Biochemist: How does a small helical binder cover a surface where exposed leucines and valines lie among charged side chains and backbone groups needing hydrogen bonds? The target is a response regulator from Burkholderiales genera incertae sedis, possibly just one domain.

Target: MRILIVDDDADAARGLADLLLFYGHQALVAHSATEGLRLGEVLRPEVVITDIGMPGVSGLEAARLFRQTGWGSHARLIALTGWPAARAHARILKAGFFAHLRKPVEIAELLLALPTQDTGWGVPAGQAAEAPNASCAGG

Starting 68-residue minibinder: SGRLRRLKRALERIGSPEEIEAYIENLERTRRLLERMVEEVDSEEVREQLRDILAFIRYLRRQGYPVA

Here is the predicted structure of the unmutated complex.
């Protein structure tokens, strides 16, 4: 799957791209929203992963810019945040993000947020699946 | 180097020749995609990413992996 990562921290973004490469995806990095727009026109990503904590142009503004494009209106937008996302949850979703994940990104949570393809587990219930107790024990 | 170490560890965790071939094939797809991107968009970020992928491919060839 074609994935665009927008994050001004190039080392972190490339690390994530390498993990996605291992899991069978083609991931490219842009370190600014402006570059994200330019790359998106050619890459036509199916998923855009945007760090909303970037200094300068925020990830929320980047999402709005992407949604105004033909390619970006069809892409699934996923936000990465360094802050407790609960405070920004409604704002993140209103900006057009399908999901948001806390940094540092756990690859399993990210894979669950991708469009359902050959990811193996198939259940997009990351936080609930991450913290299940034995239900028969009185969960 | 952190990038290269992560890629090396991913490769070491692969348990079958089929999984290794799939990983290498996806790496080659990514290289070809980056090559197309370099031709169609003027971006130093894309050129740098292509150089990184090519460096990893060279590393894999030196390790004996069948990388095109």
């Amino acid at each position: 799957m074609r994935i665009l990562i927008v994050d001004d921290d190039a080392d972190a973004a490339r690390g994530l791209a390498d993990l996605l490469l291992f899991y069978g995806h083609q991931a490219l990095v842009a370190h600014s929203a402006t570059e994200g727009l330019r790359l998106g026109e050619v890459l036509r990503p199916e998923v855009v992963i945007t760090d909303i904590g970037m200094p300068g142009v925020s990830g929320l503004e980047a999402a709005r810019l992407f949604r105004q494009t033909g390619w970006g209106s069809h892409a699934r937008l996923i936000a990465l945040t360094g802050w407790p996302a609960a405070r920004a949850h409604a704002r993140i979703l209103k900006a057009g993000f399908f999901a948001h994940l806390r940094k540092p990104v756990e690859i399993a949570e990210l894979l669950l947020a991708l469009p359902t393809q050959d990811t193996g587990w198939g259940v997009p219930a990351g936080q609930a699946a991450e913290a299940p107790n034995a239900s028969c024990a009185g969960g | 180097s952190g990038r290269l170490r992560r890629l090396k560890r991913a490769l070491e965790r692969i348990g079958s020749p089929e999984e290794i071939e799939a990983y290498i094939e996806n790496l080659e797809r990514t290289r070809r995609l980056l090559e197309r991107m370099v031709e169609e968009v003027d971006s130093e970020e894309v050129r740098e990413q292509l150089r990184d992928i090519l460096a990893f491919i060279r590393y894999l060839r030196r390790q004996g992996y069948p990388v095109a």

Structural biologist: It has to match both the greasy and the polar patches. All structures and binding outcomes here are predictions, with no experiment behind them. Each step is compared with the parent sequence, the best design up to that point.

Biochemist: What does N26Q do, in the binder's second helix?

Structural biologist: It is predicted to destabilize the complex. Binder N26 hydrogen-bonds to target Q26 and the backbone of target L21 and H25. Glutamine trades these for a backbone bond to target G24, so its extra methylene probably puts the amide out of register.

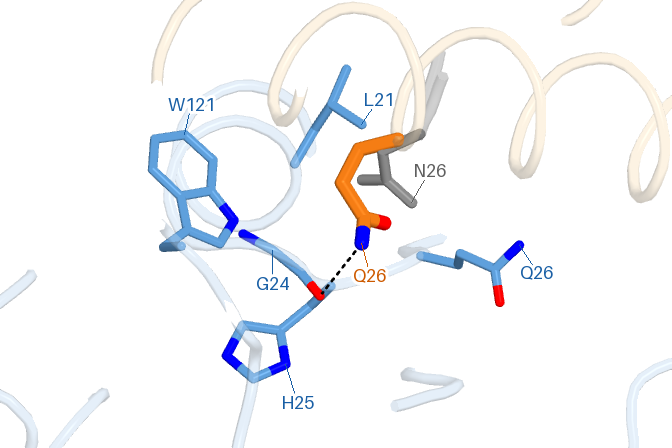
N26Q, with the old side chain gray, the new one orange, and target residues including L21, G24, H25 and Q26 blue. Only one of the repeated predictions is pictured each time, with dashes for its possible hydrogen bonds; the text counts only contacts that most of the models share.

Biochemist: And L7F, in the first helix?

Structural biologist: Predicted binding is about the same, so leucine stays. It rests against target D18, whereas the ring finds no consistent partner. New packing elsewhere, on target L21 and L28, may compensate.

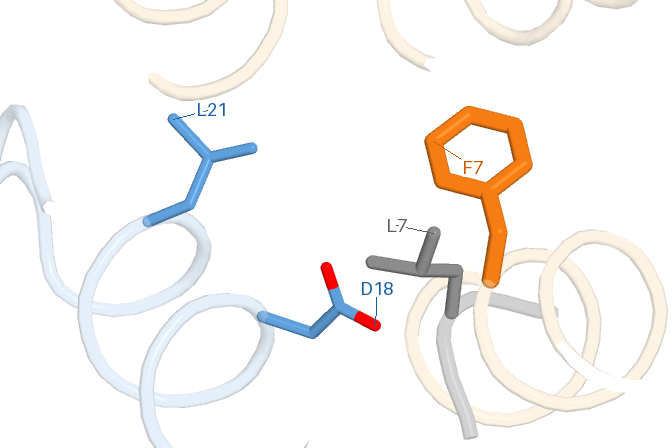
L7F beside target D18 and L21.

Biochemist: What about L33Y, in the second helix?

Structural biologist: Predicted affinity is much lower. Tyrosine keeps leucine's contacts with target Q26 and L43 and reaches target R2, while binder E45 loses its bond to the backbone of target H31. The bulky ring may disturb how the helices sit, though the contacts hardly explain so large a drop.

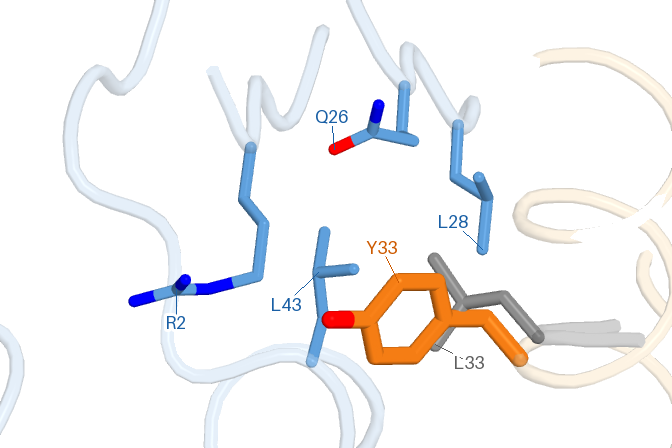
L33Y with target R2, Q26, L28 and L43.

Biochemist: How does R6N fare, in the first helix?

Structural biologist: The predicted effect is neutral, and it isn't adopted. Arginine lies against target G15 and asparagine against target D18, with no apparent preference between them.

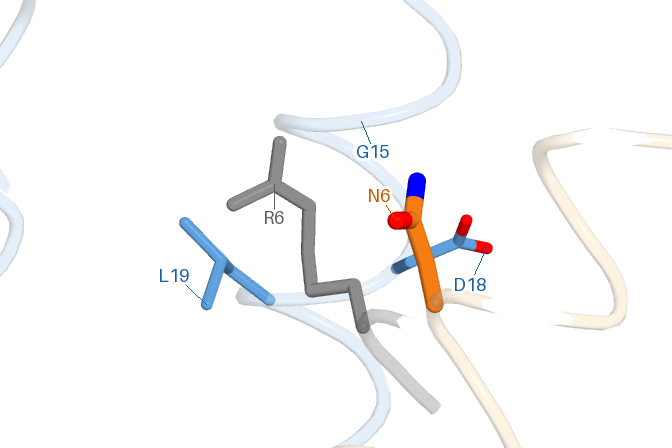
R6N near target G15, D18 and L19.

Biochemist: What happens with R3W+N26L+M37L+Q49I?

Structural biologist: Predicted binding is far weaker, and the binder can't be placed reliably. The changes remove binder R3's salt bridge to target D18 and the amides of binder N26 and Q49, which bond to target backbone. They also alter binder M37, in the hydrophobic patch around target L28. Losing polar anchors is a plausible cause, but no single change can be blamed.

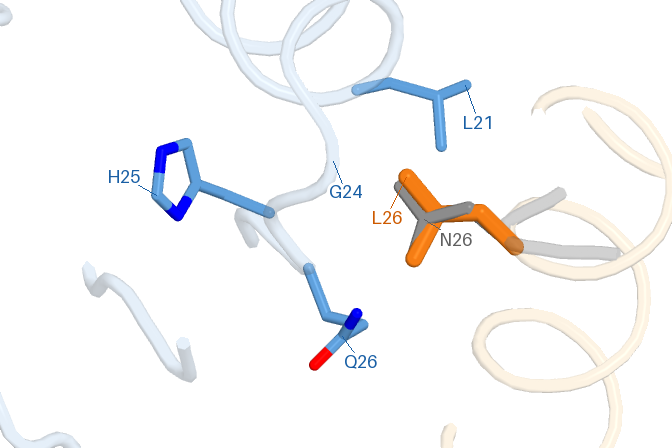
N26L, with the variant superimposed on the earlier pose, near target L21, G24, H25 and Q26.

Biochemist: And T30I+E40V+E48I+Q49L?

Structural biologist: This is predicted to diminish binding sharply, again leaving the docking uncertain. In the parent sequence, T30 grazes target L21, E40 leans on target V42, E48 pairs with target R14, and Q49 bonds to the backbone of target V29. Hydrocarbon side chains cannot make those last two interactions, which may contribute.

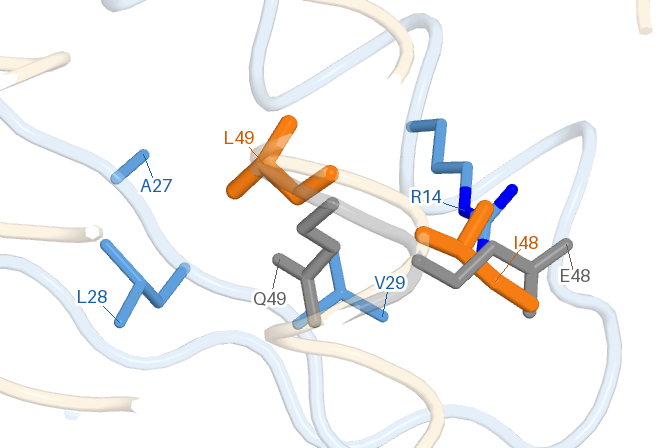
Q49L and E48I, with the variant superimposed on the earlier pose, near target R14, A27, L28 and V29.

Biochemist: What does T30M do alone, in the second helix?

Structural biologist: It is predicted to stabilize the complex and enters the parent sequence. Threonine only skims target L21, H25 and Q26, while methionine settles against L21 and Q26. A longer, flexible, nonpolar chain seems to fill a gap, outweighing the loss of binder L34's packing and binder D52's salt bridge.

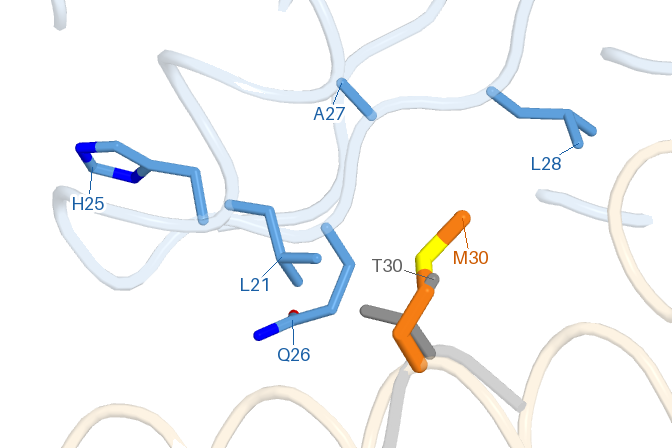
T30M with target L21 and H25 through L28.

Biochemist: How about L7N+R29D+S43L+I53M?

Structural biologist: The predicted effect is negative. In the binder's loop, S43 gives up a hydrogen bond to target E35, and leucine instead lies against target E35, R38 and L39. The other changed positions keep similar contacts, but binder R6 loses a salt bridge to target D18 and binder N26 its bond to target Q26. Added packing apparently doesn't repay the polar losses.

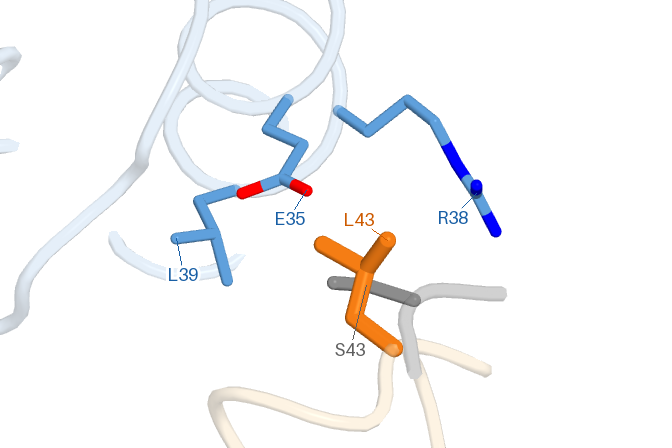
S43L beside target E35, R38 and L39.

Biochemist: What about V46A, in the third helix?

Structural biologist: Predicted affinity is lower. Valine contacts target L28 and L39, whereas alanine scarcely reaches L39, probably leaving that hydrophobic patch underfilled.

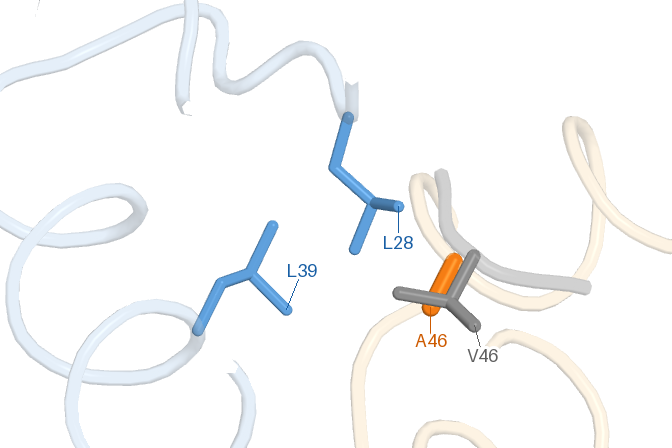
V46A with target L28 and L39.

Biochemist: And R6G?

Structural biologist: Predicted binding is essentially unchanged, and arginine remains. Glycine forfeits the packing on target G15 and the salt bridge with target D18. Taken with R6N, this suggests those contacts contribute little.

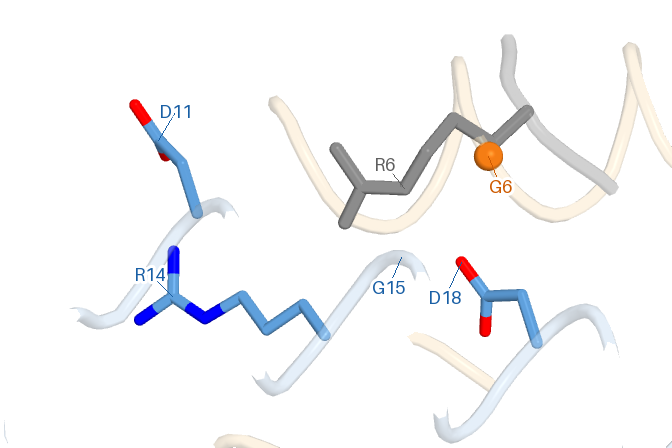
R6G near target D11, R14, G15 and D18.

Biochemist: What comes of I53V, in the third helix?

Structural biologist: It is predicted to diminish binding. Isoleucine just brushes target L21, and valine has no lasting target contact. That is a thin explanation, so the missing carbon may also matter for the binder's own packing.

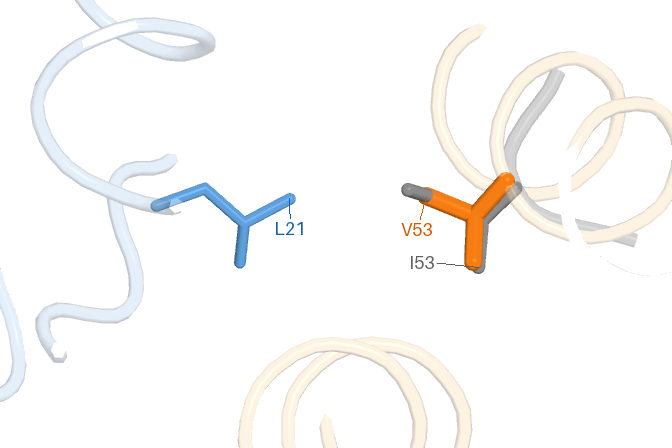
I53V with target L21.

Biochemist: How does L7F+M37V+E39R+P66K fare?

Structural biologist: Predicted binding is stronger, and all four changes carry forward. Binder F7 touches target L21 as well as D18, while V37 keeps only target L28 from methionine's broader patch. Binder R39 and K66 have no regular partners. Elsewhere, binder E45 gains packing on target R14 and V29, and binder Q49 moves its backbone bond from target V29 to A27. L7F alone is neutral in the starting design, and credit here can't be divided.

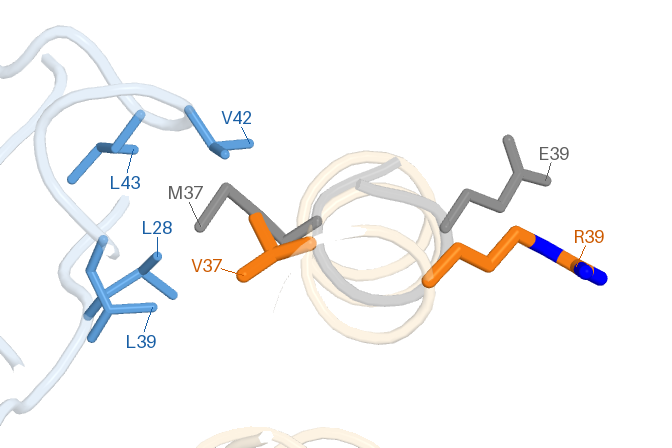
M37V and E39R with target L28, L39, V42 and L43.

Biochemist: What does L33A do?

Structural biologist: It is predicted to destabilize the complex. Leucine's packing on target Q26 and L43 gives way to glancing contact with target L28 and L43. Since tyrosine also fares worse, the position seems to suit a medium-sized aliphatic chain.

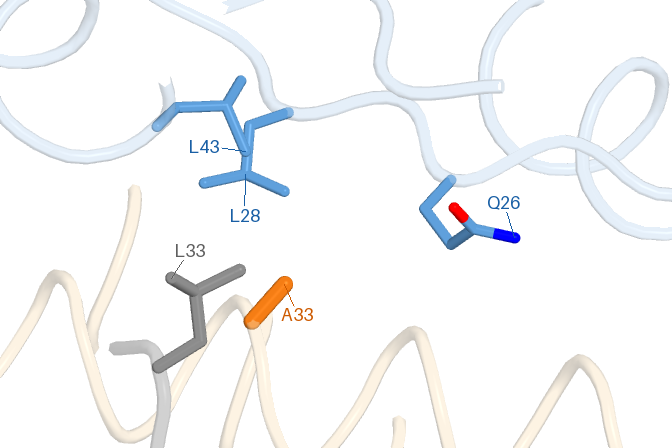
L33A beside target Q26, L28 and L43.

Biochemist: And V37A, one turn along?

Structural biologist: Its predicted effect is negative. Alanine loses target L28 and only grazes target L39 and V42. Methionine and valine both reach L28, which suggests this position needs enough bulk to get there.

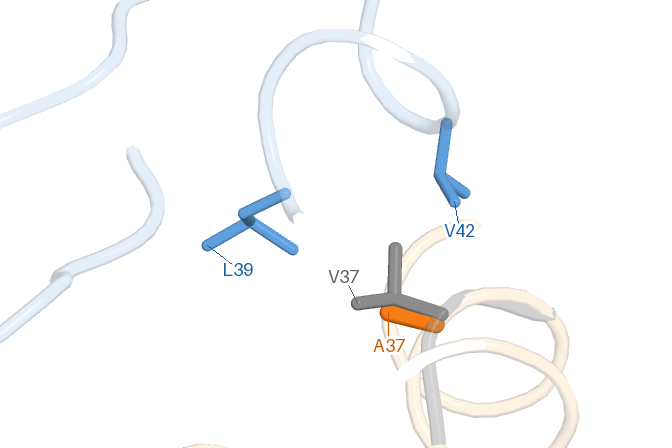
V37A, with the old binder superimposed on the new pose, near target L39 and V42.

Biochemist: What about K8F, in the first helix?

Structural biologist: It is predicted to boost binding and joins the parent sequence. Neither side chain holds a target contact, so the effect looks indirect, perhaps a resettling of the helix. Binder R3, L4 and F7 gain packing on target G15, D18 and L19, respectively. Meanwhile binder R6 loses its salt bridge, F7 leaves target L21, and A10 leaves target F22.

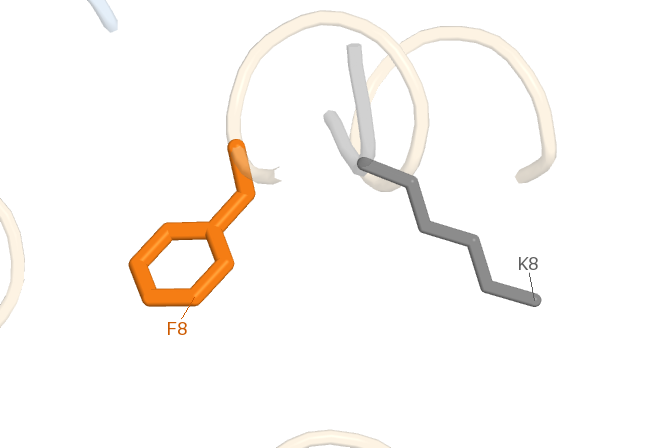
K8F, with the old binder superimposed on the new pose and no target residue near enough to draw.

Biochemist: What happens with R3H+R29Q+E48K+Q49N?

Structural biologist: Predicted affinity is lower, and the binder shifts. Its H3 lacks arginine's salt bridge to target D18, K48 brings positive charge near target R14, and the shorter N49 loses the backbone bonds to target A27 and V29. Any of these could outweigh the new hydrogen bond from binder Q29 to target Q26.

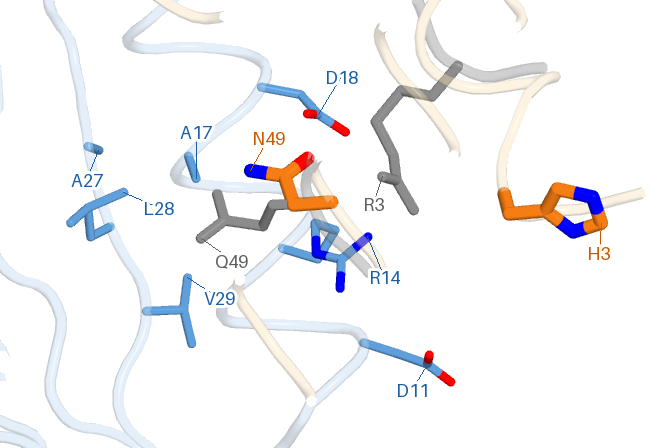
Q49N and R3H with target residues including R14, D18, A27 and V29.

Biochemist: And F7Y+A10V+V37F+E48L?

Structural biologist: Predicted binding is much weaker. Binder Y7 keeps target D18 but loses L19, F22 and P132. Binder V10 and F37 gain packing, and L48, like the glutamate, hardly meets target R14. The binder moves, breaking its R3 salt bridge to target D18. Added bulk may displace it, though the changes aren't separated.

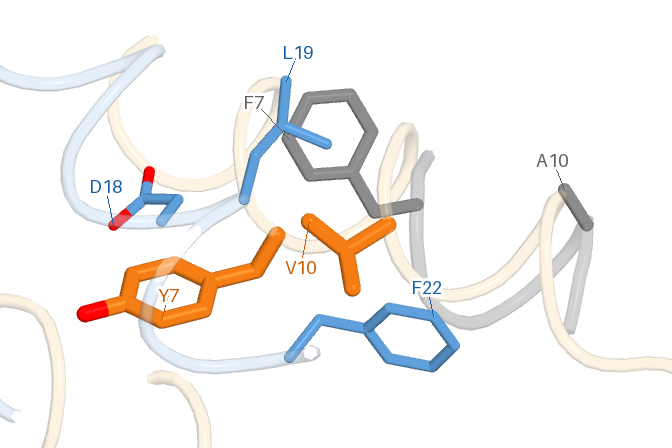
F7Y and A10V, with the old binder superimposed on the new pose, near target D18, L19 and F22.

Biochemist: Which design comes out best overall?

Structural biologist: The one carrying L7F+K8F+T30M+M37V+E39R+P66K. Its predicted binding is far stronger than the starting design's, and its interface is modelled with confidence.

Final sequence: SGRLRRFFRALERIGSPEEIEAYIENLERMRRLLERVVREVDSEEVREQLRDILAFIRYLRRQGYKVA

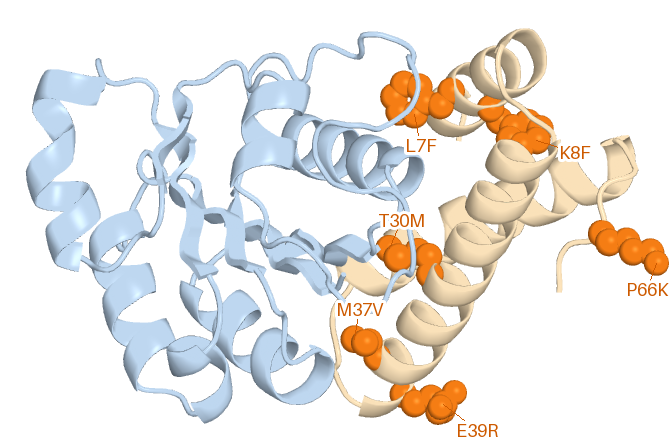
The final complex, with the target pale blue, the binder pale orange, and side chains that differ from the start as orange spheres.

Biochemist: So what does this target want from a binder?

Structural biologist: The predictions favor a closely fitted nonpolar middle: binder M30 against target L21 and Q26, L33 against target L43, V37 against target L28, and V46 against target L39. Around it they favor amides of the right length to reach target backbone, asparagine at binder position 26 and probably glutamine at 49.

At the edges, the best model has binder F7 against target L19 and F22, R3 paired with target D18, S43 bonded to target E35, and E45 and D52 paired with target R14, though their individual worth is less certain. Phenylalanine at binder position 8 and isoleucine at 53 are favored despite little or no contact, while position 6 is tolerant.

The predictions argue against alanine at binder positions 33, 37 or 46, tyrosine at 33, and replacing several polar contacts with hydrophobic side chains at once.